# A minibinder against an EthD family reductase

The landmark of our site was a phenylalanine on one of the target's strands, accompanied by methionines and a border of charged side chains. The target was an EthD family reductase from a Thermoproteota archaeon, and the binder was an 87-residue helical minibinder.

Target sequence: MYKIFVIYPKPSNVQSFDEHYEKVHIELVKRLPKLKKLRINKIIGTPTGEAEYYLIAELLFDSKQDLETALNSKEMKEAARDAMKISEGKMKVFFAEEYEKV

Starting binder: SEEEREKLREALEEIRELVEENPEDMSPRELFFTALNVFAEEFEDESAEIRRLIFDELFETWDEIGSLDGFSLDTVREIVEELEELV

Every structure and binding outcome here was computed, and none was measured. A script chose replacements in the binder, and each mutant was compared with the template, meaning the best design up to that point.

## The second and third helices

In the presence of R51K and D63G, predicted binding appeared greatly diminished, and no reliable complex emerged. Binder R51 had donated a hydrogen bond to the backbone of target E88, while D63 had formed salt bridges with target K77 and R81. Lysine kept the charge but lacked arginine's broad hydrogen-bonding head, and glycine offered no side chain.

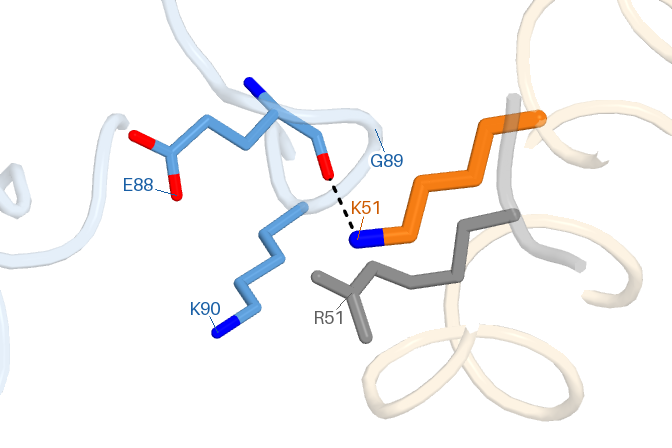
R51K beside target E88, G89 and K90, with the old side chain gray, the new one orange and the target's residues blue. Throughout, dashed lines are the polar contacts of just the one model drawn; the text follows the consensus of the predictions, so the two can differ.

The predicted affinity of the R29M, N37E mutant was severely compromised, with its placement uncertain. Methionine could not reproduce R29's salt bridge to target E68. Glutamate lacked the amide with which N37 had probably hydrogen-bonded to the backbone of target V93.

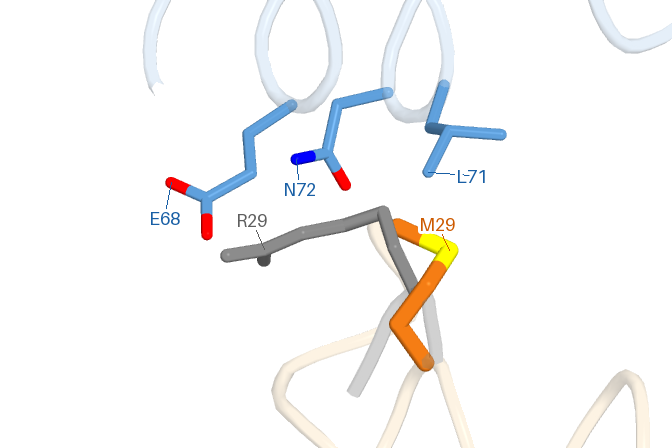
R29M near target E68, L71 and N72.

The A40W, W62G variant was computed to be strongly affinity-lowering, and again could not be placed with confidence. Binder A40 had only grazed target G89, M91 and K92, where tryptophan may not have fitted. Glycine removed the ring that had covered target M76 and K77.

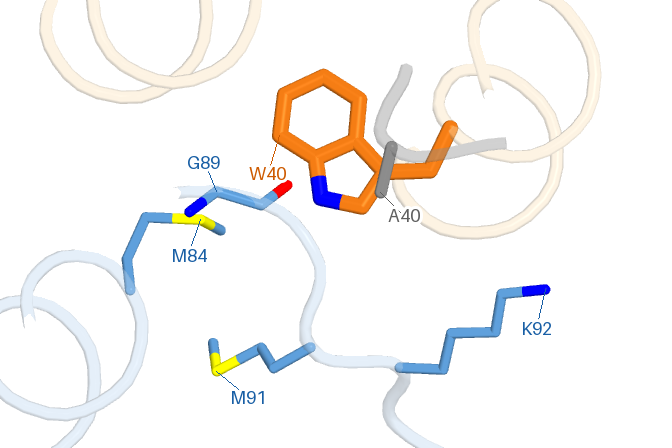
A40W among target M84, G89, M91 and K92.

Our model estimated that E41K with R51Y sharply diminished binding, leaving no dependable structure. Binder E41 had paired with target K92, which lysine would be expected to repel, and tyrosine put a rigid ring in place of R51's flexible reach.

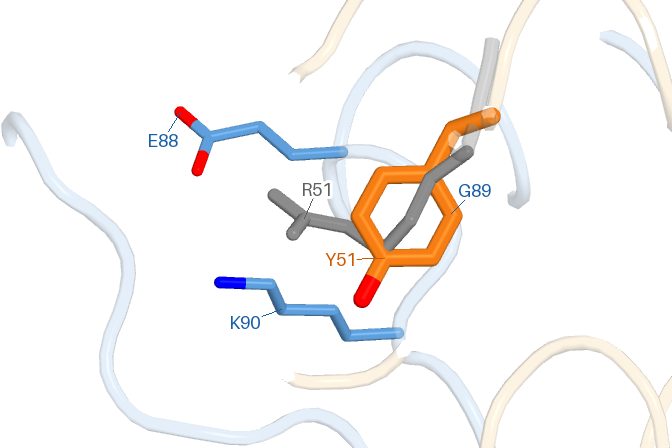
R51Y by target E88, G89 and K90.

When introduced into this binder, R29H and R51V were predicted to impair binding. Histidine stayed against target L71 and N72, hydrogen-bonding to the latter, but lost the salt bridge to target E68. The short valine reached only target G89. Binder S27 and D69 also lost their hydrogen bonds.

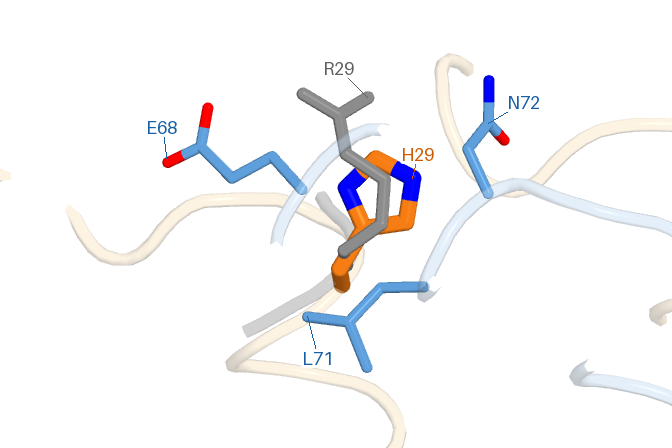
R29H alongside target E68, L71 and N72.

## The edges of the interface

When E30I and R52L were modeled, the complex was stabilized. Binder E30 had formed a salt bridge with target K64, but sat near the like charge of target E68 and against F95, our landmark. Isoleucine kept the ring contact without the charge, plausibly a better match. Leucine at 52 met target E88, where arginine had made no lasting contact. Although binder F33 and F59 lost some contacts, this mutant became the template.

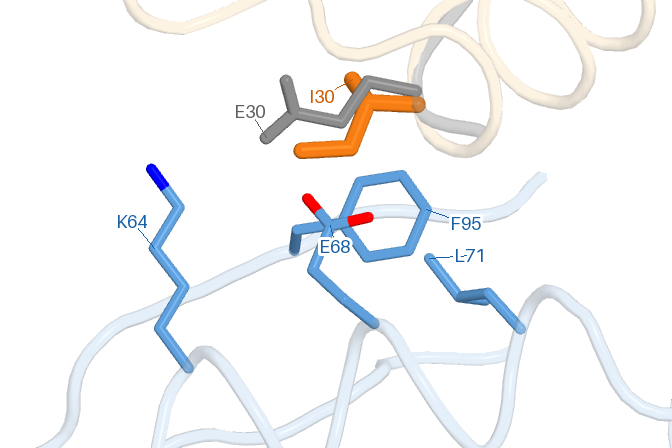
E30I with target K64, E68, L71 and F95.

With S27T and L58M present, predicted binding appeared enhanced, and both were carried forward. Threonine preserved serine's hydrogen bond to target E68 and, with its extra methyl, also rested against that residue. Binder F33 gained contact with target M76. Position 58 stayed clear of the target, though an indirect contribution remained possible.

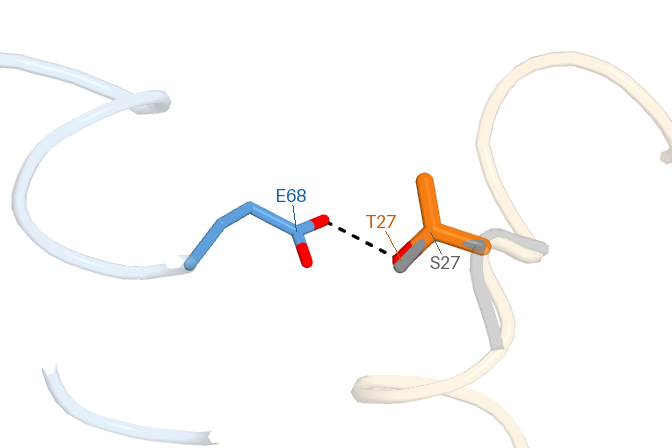
S27T next to target E68.

## The target's 88–92 segment and neighboring helices

For E41I with R51G, predicted affinity was badly compromised. Isoleucine made closer contact with target K92, but glycine gave up the hydrogen bond to target E88 and scarcely reached G89. It may also have loosened the binder's third helix.

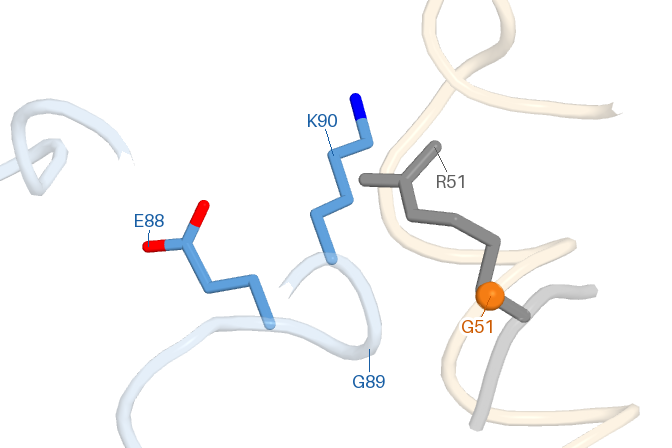
R51G opposite target E88, G89 and K90.

The L36M, D63S variant came out as roughly affinity-preserving in the prediction, so the template stayed. Methionine took over leucine's hydrophobic contact with target M84. Serine traded the salt bridges to target K77 and R81 for a hydrogen bond to K77, suggesting that the charge at 63 was dispensable here.

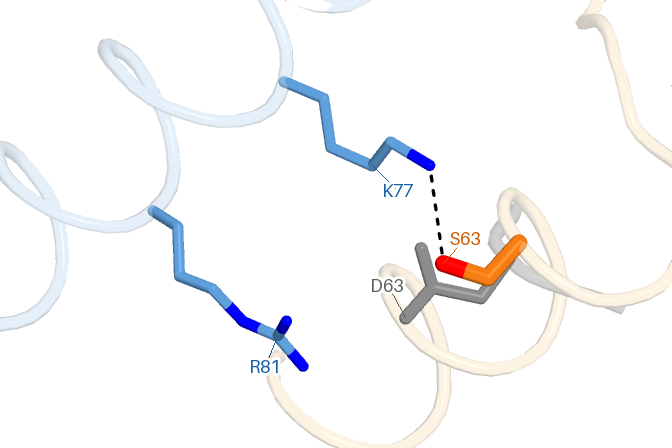
D63S facing target K77 and R81.

By our model's estimate, E41S with R51I diminished binding. Position 41 merely brushed target K92 before and after. Isoleucine retained contact with target G89 but could not hydrogen-bond to target E88, the likelier source of the loss.

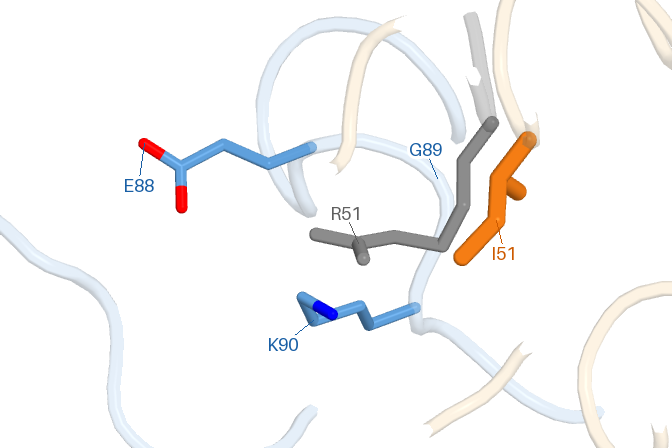
R51I near target E88, G89 and K90.

Introduced together, N37A and R51Q were predicted to impair binding severely, and no trustworthy arrangement was found. Alanine could not supply N37's hydrogen bond to target V93, and glutamine was shorter than the arginine that had reached target E88. Both backbone attachments were thus at risk together.

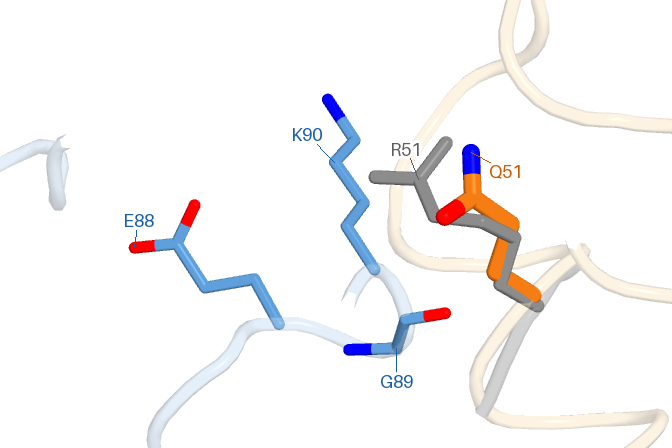
R51Q beside target E88, G89 and K90.

When R9E and F55K were modeled, the complex was essentially unaffected, and the template was retained. Binder position 9 lay away from the target. Lysine at 55 lost contact with target G89 but still lay against M84, perhaps using its hydrocarbon stem in place of the ring.

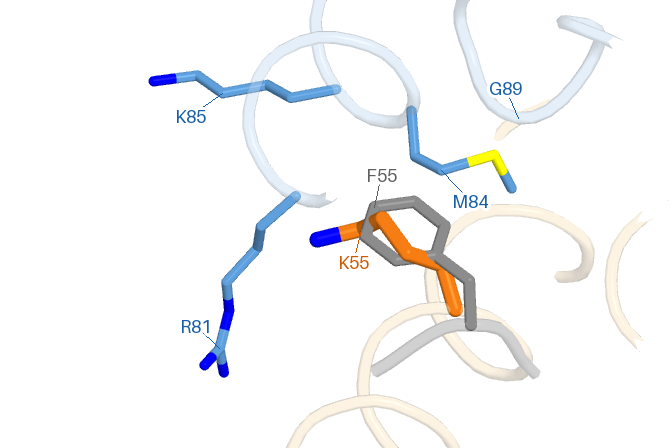
F55K among target R81, M84, K85 and G89.

## The hydrophobic center

In the presence of F59D and W62D, modeled binding appeared drastically diminished, with no credible docking. Binder F59 had covered target A80 and R81, and W62 had covered target N72, M76 and K77. Aspartates might seem suited to those basic neighbors, but probably could not replace so much nonpolar surface.

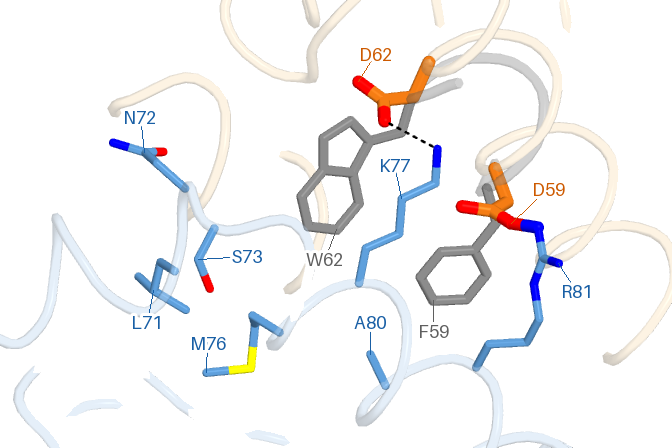
F59D and W62D across from target L71, N72, S73, M76, K77, A80 and R81.

Predicted affinity for F33R with L36M was heavily compromised, and the binding mode was unresolved. Binder F33 had nestled among target L71, M76 and F95, an oily setting poorly suited to a charge. Because L36M had been tolerated alongside D63S, arginine was the likelier cause.

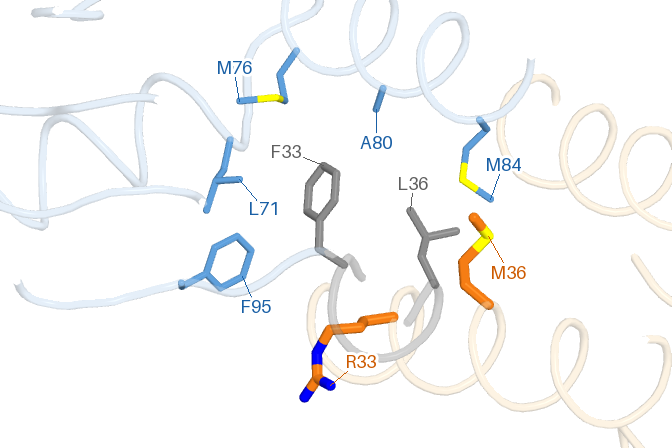
F33R and L36M with target L71, M76, A80, M84 and F95.

The F55L, L68I variant was computed to be strongly affinity-lowering. Leucine still met target M84 and G89, but at binder position 68 a backbone hydrogen bond to target N72 gave way to simple contact. Binder D25 and T27 also lost their hold on target K64 and E68, respectively. Since position 55 had tolerated lysine, a disturbed loop around 68 was one possible explanation.

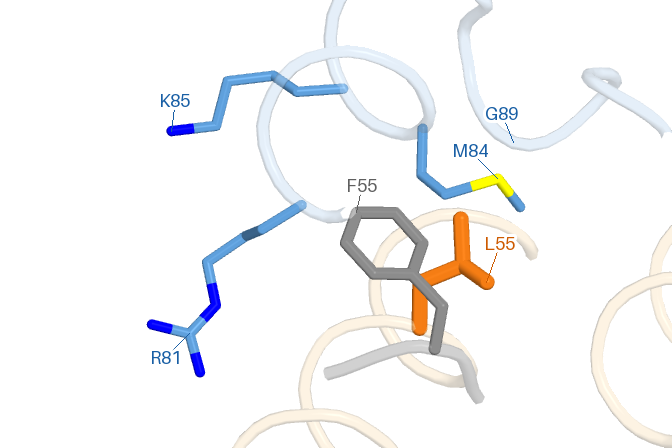
F55L by target R81, M84, K85 and G89.

## The loops and the target's strand

Our model estimated that E24D with R51Q greatly diminished binding. Shortening binder residue 24 removed only a glancing contact with target K64. Glutamine touched target G89 but lost both K90 and the hydrogen bond to E88, again suggesting that arginine's reach mattered.

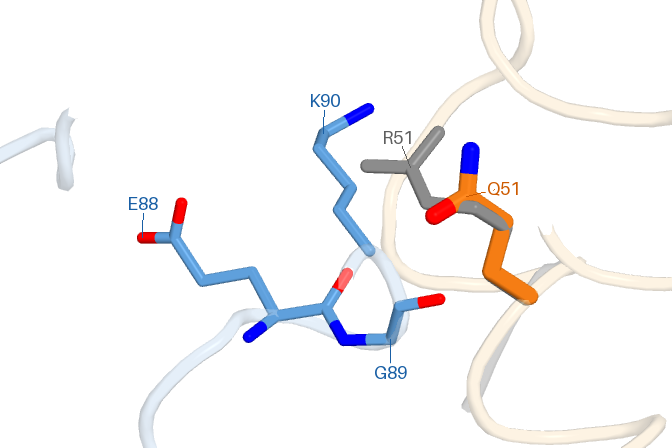
R51Q against target E88, G89 and K90.

When introduced into this binder, E4L and D25W were predicted to improve binding, giving a new template. Position 4 made no lasting target contact. Tryptophan exchanged D25's salt bridge with target K64 for contact with both K64 and F95, plausibly extending the hydrophobic interface. Binder R29 meanwhile swapped its salt bridge with target E68 for a hydrogen bond to that residue's backbone.

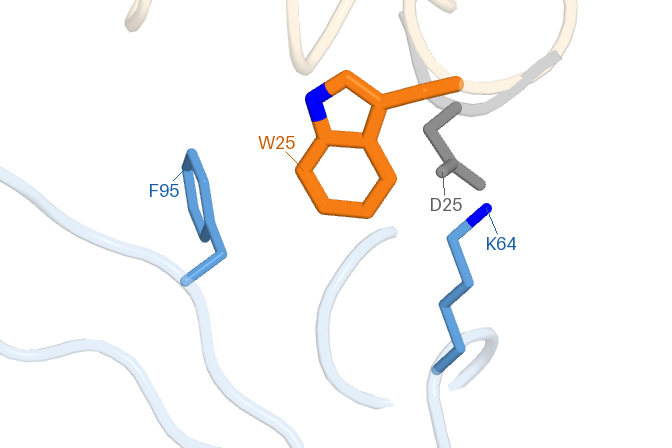
D25W alongside target K64 and F95.

When A48L and F55Y were modeled, the complex was destabilized. Leucine drew closer to target E88, and tyrosine added a hydrogen bond to the backbone of target K85. Yet binder L52 lost target E88 and R51 lost target G89. The added bulk may have displaced these neighbors, though the contacts did not settle it.

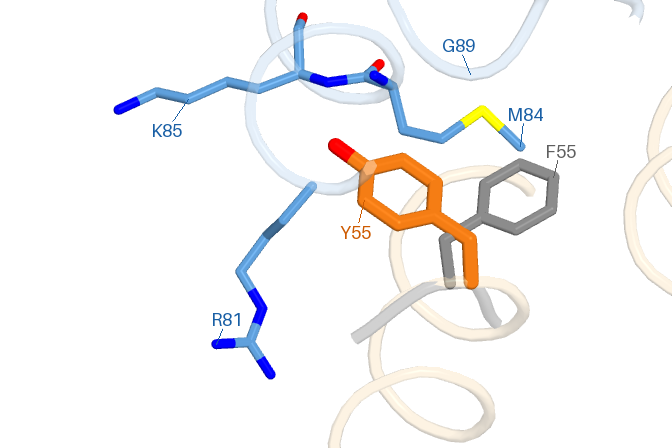
F55Y near target R81, M84, K85 and G89.

With N37F and D63E present, predicted binding appeared greatly diminished. Phenylalanine reached target M84 and M91 but surrendered the hydrogen bond to target V93, while glutamate kept only the salt bridge to target K77. Binder W25, R29 and F33 also lost contacts. Given the earlier tolerance of serine at 63, the ring at 37 was the stronger suspect.

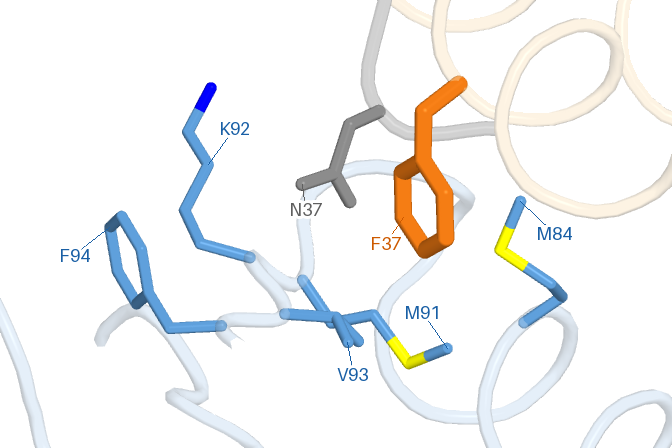
N37F among target M84, M91, K92, V93 and F94.

## What the target favored

The best design carried E4L, D25W, S27T, E30I, R52L and L58M. It was predicted to bind far better than the start, with a confidently modeled interface.

Final binder: SEELREKLREALEEIRELVEENPEWMTPRILFFTALNVFAEEFEDESAEIRLLIFDEMFETWDEIGSLDGFSLDTVREIVEELEELV

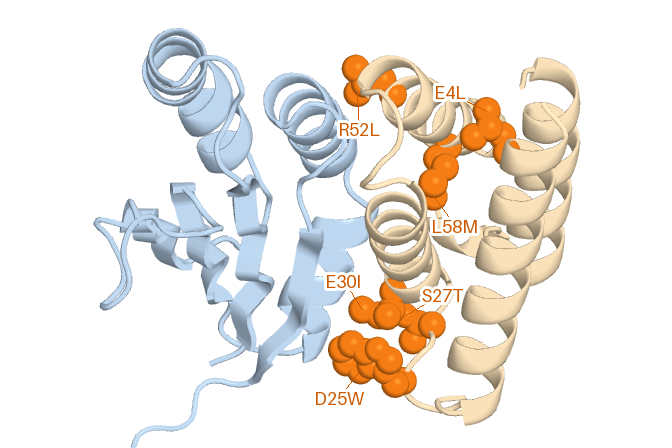
The whole final complex, with the target pale blue, the binder pale orange and side chains that differ from the start as orange spheres.

Because replacements came in pairs, these lessons were inferences. The predictions favored large aromatics at binder positions 33, 59 and 62, covering the target surface around L71, M76, A80 and F95. They favored extending that cover with W25 and I30 against target F95, and L52 beside target E88.

They also favored polar groups that reached the target's backbone: binder N37 to V93, R51 to E88 and R29 to E68. Every mutant that replaced one of these fared worse, even though R51 sat near the positive charge of target K90. Leucine was the safer choice at binder position 68, by target N72.

There was more latitude at binder positions 36, 55 and 63, where methionine, lysine and serine, respectively, were tolerated, and some peripheral salt bridges appeared expendable. The predictions argued against charging or stripping the aromatic center, adding bulk at 40 or 48, and trading a backbone hydrogen bond for hydrophobic contact alone.